# A nanobody against a Mur ligase C-terminal domain protein

The starting design is a 116-residue nanobody that sits across a strand and a neighbouring helix of its target, a Mur ligase C-terminal domain-containing protein from unclassified Chloroflexota. Nothing here is measured: structures and binding effects alike are computational predictions.

Target sequence: MLAALNLLHDLEGRKVAVLGDMLELGQYEHRGHEMVGIRAAEVVDELVTLGERGRIIAHAAMDAGLPATKITILDQVEQAIQYLQPNLKPDDVVLVKGSNMMRMDRIVSVLEYQS

Starting nanobody: QVQLVESGGGLVQPRGSLRLSCAASGFTSSIKFTSWYRQAPGKEREMVSTILLPDGKTNYSDSVKGRFTISRDNAKNTVYLHMNSLKPEDTAVYYCNAAADGDLPWGQGTQVTVSS

Predicted structure:
């Protein structure tokens, strides 16, 4: 996930990250999500998080200086789709990442169809 | 911060109607959308309906389409769930939450019981 944020940093345009739980982290779960949040705060113009561990990402990003107005904390993929469809523009660069169990692929499918 | 309080639950007969309220206080201007969820005994919490607050776009789960309507009153900072044609399987604790700037507050829930 950090590597994907580094690549996003190098791209031009408004940067939106949609980040879910990284369930594969095991005992590093909390710290790993904190590190992602800190990095996202340096890279993105807007952060959208999904799930219980996604809140760790969001809180760490706020603590690292990303304004709360740029952070949207969500619970389910359906909420993310409903939020993102009307709020994304053609020139936005969107990173969608999370564990396969979060079904993040559904977000990518919906957004690709609209573009 | 945003706080949410549900109300309007109760006991109702099958085919009856009920209106739930989700009253918001605090920084309500930061609310992007409000959702209703429900949790029946022994089941996982499921989404029922969502309303996007800027444009009022709504969404419903298949199990409630045509029977439930979500609406809002901006002057009162309140979102409603109008439940019609109620069935015993609609029995659950109903919760609202709101996607706000940097926060996802939940209410404490209101019980809806549909019994013959």
């Amino acid at each position: 996930m950090l590597a994907a944020l580094n690549l996003l940093h190098d791209l031009e345009g408004r940067k939106v990250a949609v980040l879910g739980d990284m369930l594969e982290l095991g005992q590093y779960e909390h710290r790993g999500h904190e590190m992602v949040g800190i990095r996202a705060a340096e890279v993105v113009d807007e952060l959208v998080t999904l799930g219980e561990r996604g809140r760790i990402i969001a809180h760490a990003a706020m603590d690292a200086g990303l304004p709360a107005t740029k952070i949207t904390i969500l619970d389910q993929v359906e909420q993310a789709i409903q939020y993102l469809q009307p709020n994304l523009k053609p020139d936005d660069v969107v990173l969608v990442k999370g564990s396969n169990m979060m079904r993040m692929d559904r977000i990518v499918s919906v957004l690709e169809y609209q573009s | 911060q945003v706080q949410l309080v549900e109300s309007g639950g109760g006991l109702v007969q099958p085919r009856g109607s009920l209106r739930l309220s989700c009253a918001a206080s605090g920084f309500t201007s930061s609310i992007k959308f409000t959702s209703w969820y429900r949790q029946a005994p022994g089941k996982e919490r499921e989404m029922v309906s969502t309303i996007l607050l800027p444009d009022g776009k709504t969404n419903y789960s298949d199990s409630v389409k045509g029977r439930f309507t979500i609406s809002r009153d901006n002057a009162k900072n309140t979102v409603y769930l109008h439940m019609n044609s109620l069935k015993p399987e609609d029995t659950a604790v109903y919760y609202c939450n709101a996607a706000a700037d940097g926060d996802l507050p939940w209410g404490q829930g209101t019980q809806v019981t549909v019994s013959s």

Numbering runs sequentially along each chain, without an antibody numbering scheme. The nanobody's CDR3 follows the target's strand, with Gly102 hydrogen bonding backbone to backbone with target Ala68 and Ile71, and Leu104 resting against Ile73, Leu74 and Asp75. In CDR1, Lys32 bonds to target Ile71 and Thr72, while Phe33 lies against Leu74, Gln79 and Tyr83. On the target's helix, Gln79 makes hydrogen bonds with the nanobody's Ser35 and Tyr37, and Gln82 with its Thr50.

Every substitution is in the nanobody. Each trial starts from the best design so far and is compared with it, and its substitutions are dropped unless stated otherwise.

## The CDR loops along the strand and helix

Trial 1. What happens with Leu52 to Tyr in CDR2 and Leu104 to Phe in CDR3?

Result: The design ranks lower. Leu52 only grazes target Gln82 and Pro86, whereas Leu104 lies against Ile73, Leu74 and Asp75. With both enlarged to rings, the nanobody cannot be placed reliably, so contacts offer no explanation.

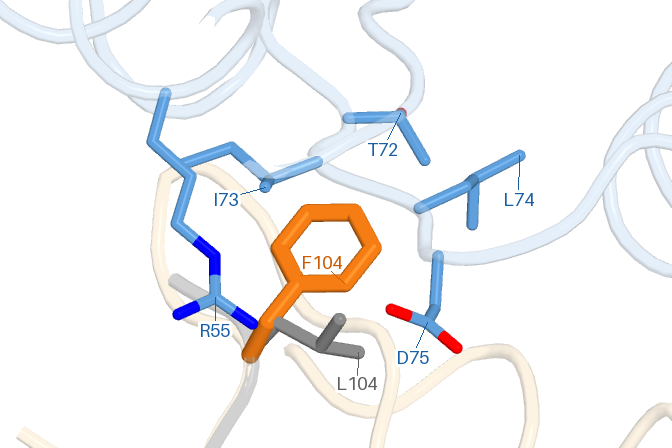
Leu104 to Phe near target Arg55 and Thr72 through Asp75, laid onto the earlier pose, with the old side chain gray, the new one orange and target residues blue. These views use one predicted model apiece and draw its polar contacts as dashes; the text follows the consensus of the predictions, so the two can differ.

Trial 2. How does Phe33 to Tyr in CDR1 fare with Leu52 to Phe?

Result: Predicted affinity decreases, and the binding position becomes uncertain. Tyr adds a hydroxyl to the ring that lies against target Leu74, Gln79 and Tyr83. Burying that group could be costly, but the bulkier residue at 52 may also contribute.

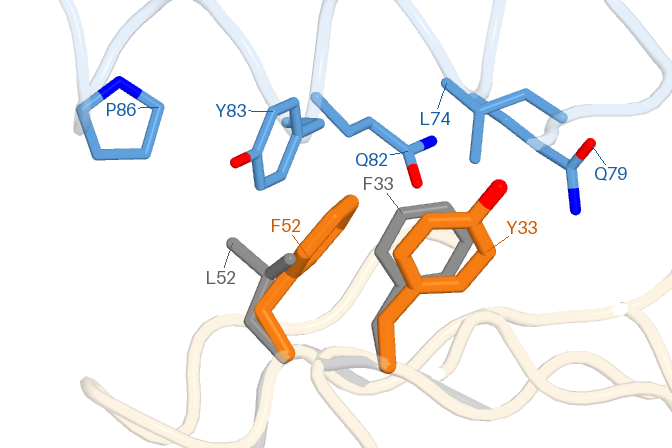
Phe33 to Tyr and Leu52 to Phe, laid onto the earlier pose near target Leu74, Gln79, Gln82, Tyr83 and Pro86.

Trial 3. What follows from Ala100 to Asn and Asp101 to Ser, both in CDR3?

Result: The pair is predicted to diminish binding. Ala100 brushes target Ile71, and Asp101 rests against Ala68 and Thr69. No dependable pose emerges, though changing the residues just before Gly102 may disturb its backbone bonds.

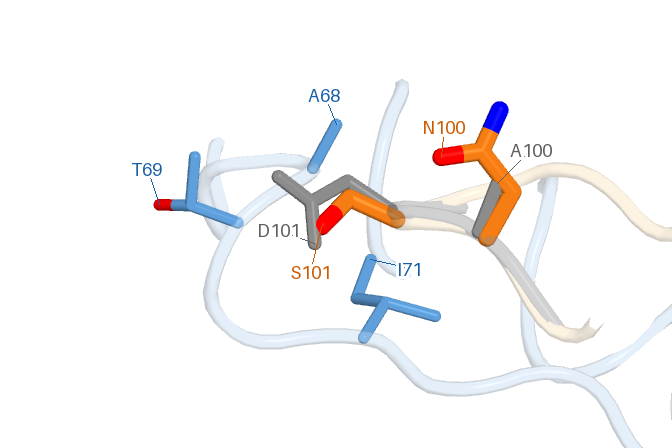
Ala100 to Asn and Asp101 to Ser beside target Ala68, Thr69 and Ile71.

Trial 4. What does Leu52 to Tyr do alongside Ala99 to Ser in CDR3?

Result: The design ranks far higher, and both substitutions are carried forward. Where Leu52 hardly reaches the helix, Tyr52 lays its ring against target Tyr83 and hydrogen bonds to Asn87. Ser99 replaces a glancing contact with a hydrogen bond to the target's Ile73 backbone. Each new hydroxyl finds a partner, so either or both may explain the gain.

Elsewhere, Phe33 gains contact with target Gln82 and Thr50 bonds to Gln79. Lys32 loses its bond to Ile71, and Tyr37 lets go of Gln76 and Gln79.

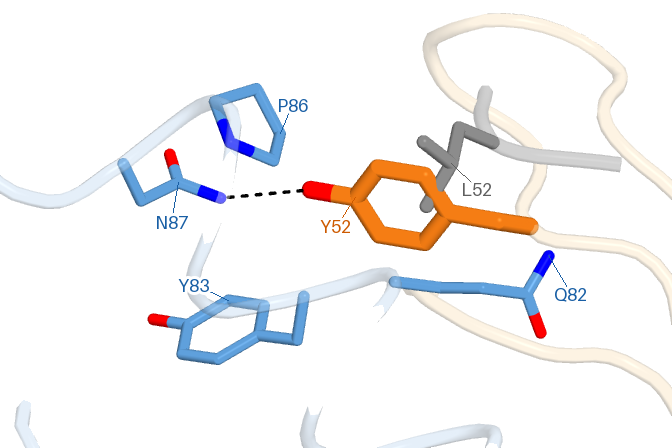
Leu52 to Tyr beside target Gln82, Tyr83, Pro86 and Asn87.

## Around the target's Ala68, Ile71 and Gln79

Trial 5. What is the effect of Thr50 to Gly in CDR2 with Gly102 to Asn in CDR3?

Result: The changes are predicted to destabilize the complex severely, and no clear pose remains. Gly50 lacks the hydroxyl that bonds to target Gln79. Asn102 adds a side chain where the backbone closely approaches target Ala68 and Ile71, possibly crowding it.

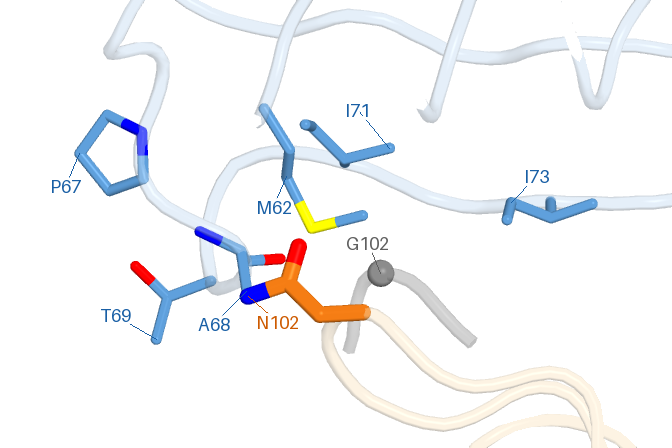
Gly102 to Asn, laid onto the earlier pose near target Met62, Ala68, Ile71 and Ile73.

Trial 6. How does the design respond to Tyr52 to Glu and Asp101 to Asn?

Result: It is much less likely to bind, by the model, which finds no convincing placement. Glu offers a negative charge in place of the ring that meets target Tyr83, plausibly a poor trade. Asn101 removes a charge beside Ala68 and Thr69, with an effect that cannot be separated.

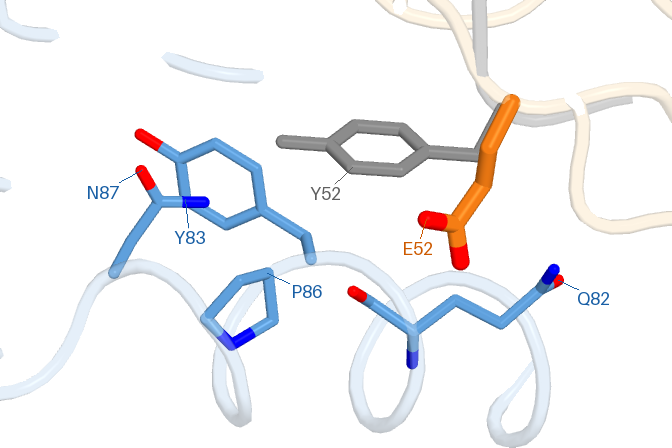
Tyr52 to Glu, laid onto the earlier pose near target Gln82, Tyr83, Pro86 and Asn87.

Trial 7. What about Ser35 to His in CDR1 with Gly102 to Ala?

Result: Predicted affinity decreases sharply, and the pose is unresolved. His may be too large to reproduce Ser35's bond to target Gln79. Even Ala restricts backbone shapes that Gly allows, which could strain the pairing with target Ala68 and Ile71.

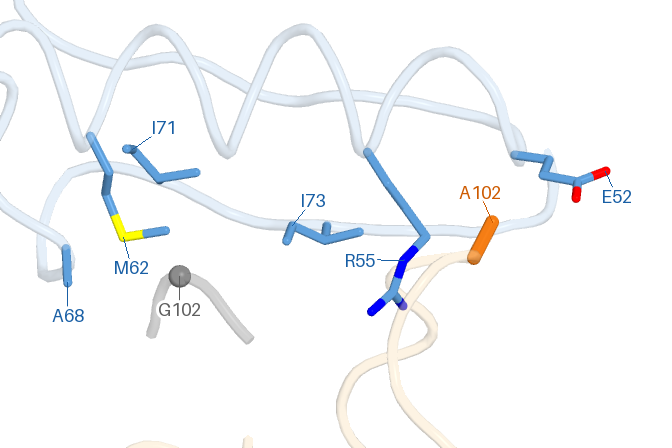
Gly102 to Ala, laid onto the earlier pose near target Arg55, Met62, Ala68, Ile71 and Ile73.

Trial 8. What comes of Phe33 to Val with Tyr52 to Leu?

Result: The variant ranks far lower. Val33 still reaches target Leu74 but loses Gln79, Gln82 and Tyr83. Leu52 touches Gln82, Tyr83 and Pro86, yet cannot bond to Asn87. Thr50's bond to Gln79 also goes. Tyr37 regains Gln76 and Gln79, and the nanobody's Asn59 meets Gln82, but these apparently cannot replace the rings.

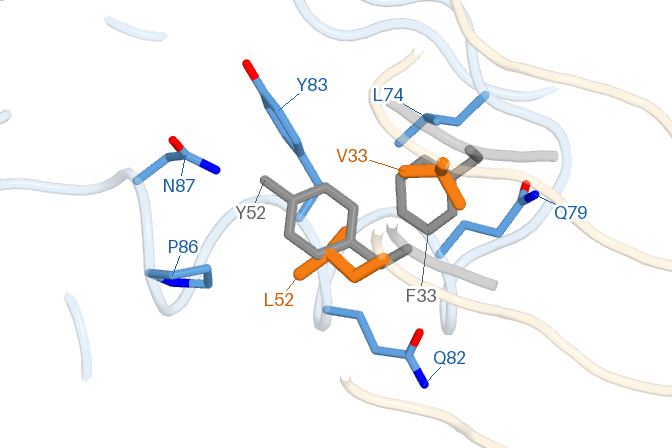
Phe33 to Val and Tyr52 to Leu beside target Leu74, Gln79, Gln82, Tyr83, Pro86 and Asn87.

Trial 9. How do Ser35 to Thr and Asn97 to Asp, at the base of CDR3, compare?

Result: They are predicted to diminish binding greatly, leaving no trustworthy pose. Thr keeps a hydroxyl, but its methyl may hinder the approach to target Gln79. Asn97 skims target Asp75, so Asp there could bring like charges together.

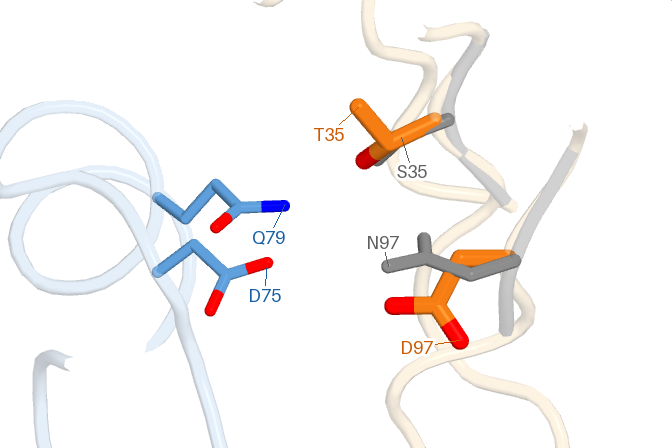
Ser35 to Thr and Asn97 to Asp, laid onto the earlier pose near target Asp75 and Gln79.

## The surface around the target's Ile73 and Leu74

Trial 10. What happens with Asp55 to Asn in CDR2 and Leu104 to Phe?

Result: The pair is predicted to boost binding, and it joins the best design so far. Leu104 by now touches only target Ile73, whereas Phe104 spans Arg55, Ile73 and Leu74. A broad ring suits those aliphatic side chains and can lie favorably against an arginine. Asp101 loses contact with target Ala68.

The nanobody's position 55 has no lasting target contact either way, so Phe104 is the likelier cause, although it is not tested alone. Tyr52 and Phe104 also appear together in trial 1, which suggests that their value depends on the surrounding residues.

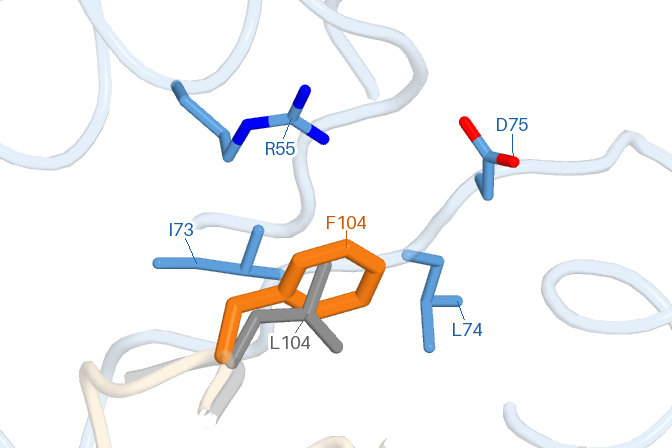
Leu104 to Phe beside target Arg55, Ile73, Leu74 and Asp75.

Trial 11. What does Phe33 to Leu do together with Ser99 to Ala?

Result: The design ranks much lower. Leu33 keeps target Gln82 but loses Leu74, Gln79 and Tyr83, and Ala99 cannot make the side-chain bond to the Ile73 backbone. Tyr37 replaces Thr50 in bonding to Gln79, and Tyr52 gains Pro86. The hold on both strand and helix seems to loosen.

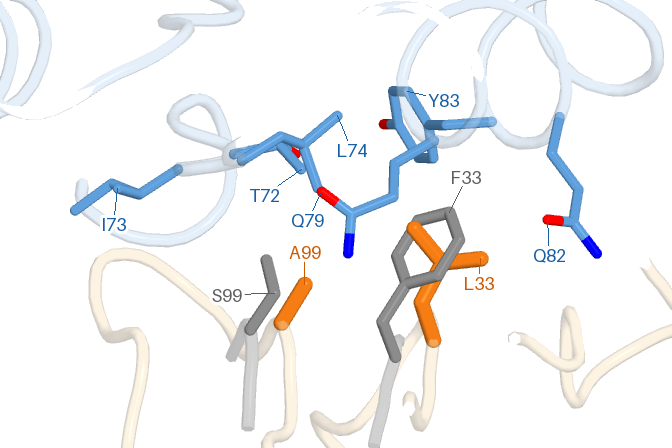
Phe33 to Leu and Ser99 to Ala beside target Thr72, Ile73, Leu74, Gln79, Gln82 and Tyr83.

Trial 12. And Phe33 to Leu with Phe104 to Gln?

Result: Predicted affinity decreases. Leu33 retains only target Gln79. Gln104 gives up Leu74 but stays against Ile73 and hydrogen bonds to Arg55 and Asp75, so polar groups can find partners here. Thr50 loses its Gln79 bond, while Tyr52 gains Pro86 and the nanobody's Lys57 makes a backbone bond with Gln82. The new bonds may partly offset the lost ring contacts.

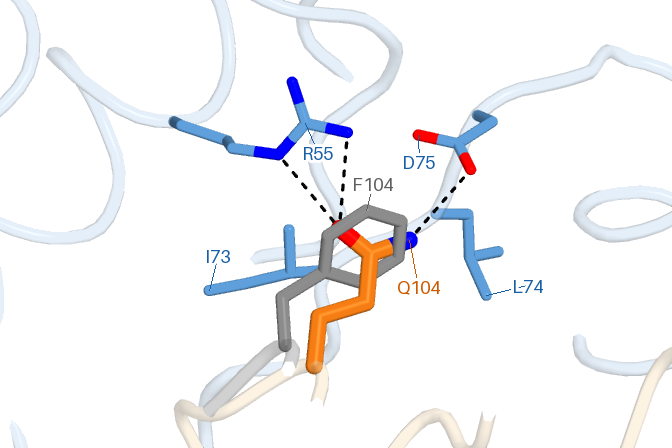
Phe104 to Gln beside target Arg55, Ile73, Leu74 and Asp75.

Trial 13. What follows from Tyr52 to Leu and Ser99 to Ala?

Result: The combination is predicted to destabilize the complex strongly, and the nanobody has no well-defined position. It reverses trial 4, removing the hydroxyls that bond to target Asn87 and the Ile73 backbone. The pair appears to matter even with Phe104 present.

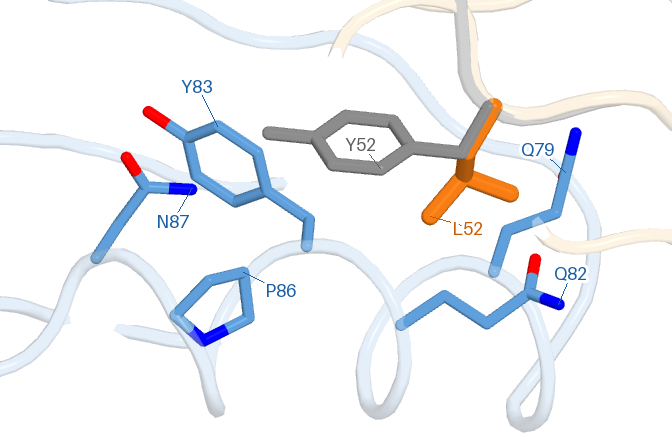
Tyr52 to Leu, laid onto the earlier pose near target Gln79, Gln82, Tyr83, Pro86 and Asn87.

Trial 14. How does CDR3 take Ser99 to Arg and Gly102 to Leu?

Result: The variant is far less likely to bind, by the model, and cannot be positioned with confidence. Both small residues normally bond to the target's backbone, Ser99 at Ile73 and Gly102 at Ala68 and Ile71. Bulky replacements probably hold the loop too far away.

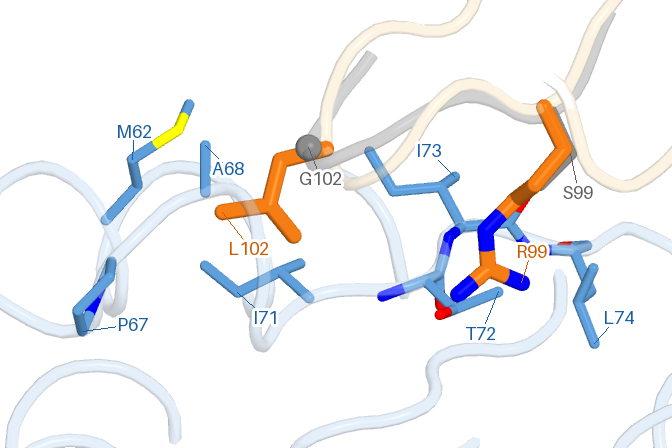
Ser99 to Arg and Gly102 to Leu, laid onto the earlier pose near target Met62, Ala68 and Ile71 through Leu74.

## Between the target's strand and Tyr83

Trial 15. What is the effect of Phe33 to Ile with Tyr52 to Asn?

Result: The design ranks lower and adopts a different pose. Both positions leave target Tyr83: Ile33 meets Ile73, and Asn52 bonds to the backbone of Ala68 and Ile71. The shift suggests that the rings help set the nanobody's orientation.

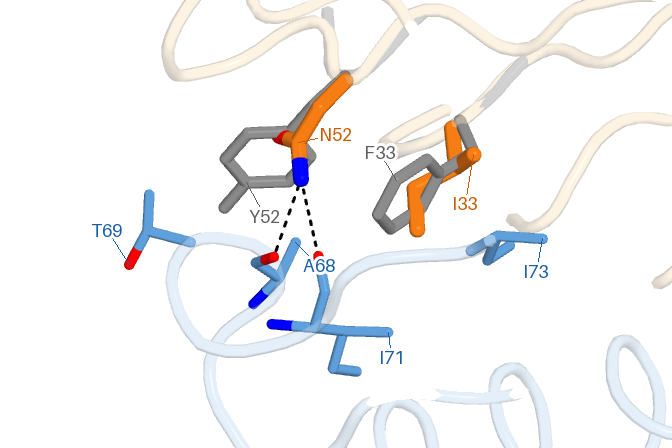
Phe33 to Ile and Tyr52 to Asn near target Ala68, Thr69, Ile71 and Ile73, with the old binder laid onto the new pose.

Trial 16. What about Tyr52 to Ile and Leu53 to Ile, both in CDR2?

Result: Predicted affinity decreases steeply, and the nanobody again sits differently. Ile52 touches target Ile73 instead of Tyr83 and Asn87. Position 53 has no consistent target contact before or after, making the lost Tyr the more probable cause.

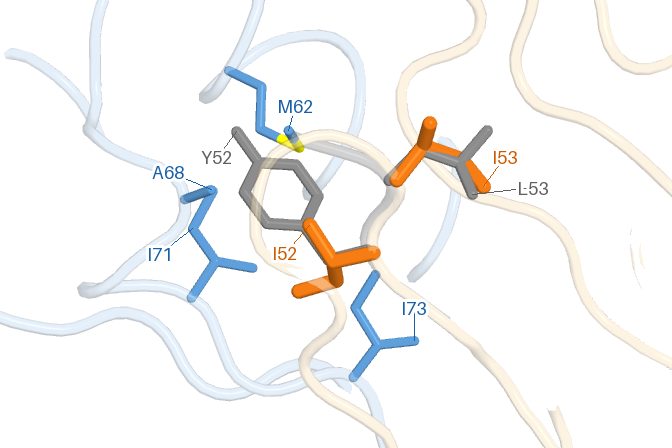
Tyr52 to Ile and Leu53 to Ile near target Met62, Ala68, Ile71 and Ile73, with the old binder laid onto the new pose.

Trial 17. How does Phe33 to Leu fare with Phe104 to Gly?

Result: The pair is predicted to diminish binding heavily, with no reliable pose. Leu shrinks the side chain facing the helix, and Gly leaves nothing to cover target Arg55, Ile73 and Leu74. The milder loss in trial 12, which also has Leu33, suggests that a side chain at 104 is useful.

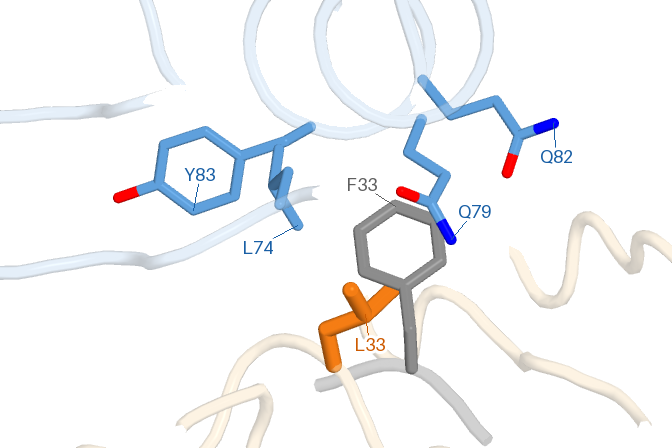
Phe33 to Leu beside target Leu74, Gln79, Gln82 and Tyr83.

Trial 18. What happens with Ser99 to Ala and Phe104 to Asn?

Result: The design ranks about the same, and the substitutions are not kept. Ala99 loses the bond to the target's Ile73 backbone. Asn104 gives up Arg55 and Leu74, but rests against Ile73 and bonds to its backbone. It may therefore take over Ser99's role.

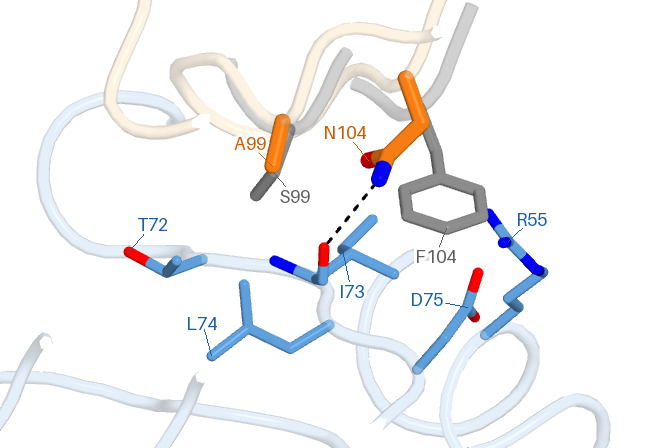
Ser99 to Ala and Phe104 to Asn beside target Arg55 and Thr72 through Asp75.

## The whole interface

The best design overall comes from trial 10 and carries Leu52 to Tyr, Asp55 to Asn, Ala99 to Ser and Leu104 to Phe. It ranks far higher than the start, and its predicted interface is moderately confident.

Final nanobody: QVQLVESGGGLVQPRGSLRLSCAASGFTSSIKFTSWYRQAPGKEREMVSTIYLPNGKTNYSDSVKGRFTISRDNAKNTVYLHMNSLKPEDTAVYYCNASADGDFPWGQGTQVTVSS

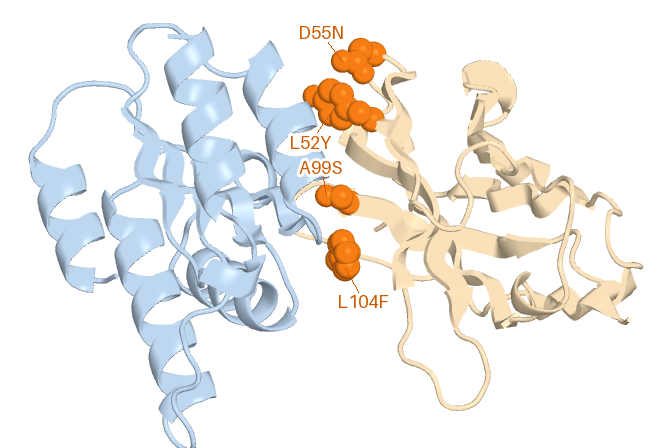
The whole final complex, with the target pale blue, the nanobody pale orange and side chains that differ from the start as orange spheres.

Because substitutions come in pairs, preferences at single positions are inferences. On the helix side, the predictions favor aromatic rings around target Tyr83: Phe33, which also covers Leu74, Gln79 and Gln82, and Tyr52, whose hydroxyl reaches Asn87. They also favor keeping the small hydroxyl residues Ser35 and Thr50 as partners for target Gln79.

Along the strand, they favor Gly102 for close backbone pairing with target Ala68 and Ile71, plus a hydrogen bond to the Ile73 backbone. Ser99 supplies that bond while Phe104 covers target Arg55, Ile73 and Leu74, and Ala99 with Asn104 is a comparable alternative.

The predictions argue against smaller, non-aromatic residues at nanobody positions 33 and 52, larger ones at 35 and 102, Arg at 99, Gly at 104, and possibly an acidic residue at 97 beside the target's Asp75.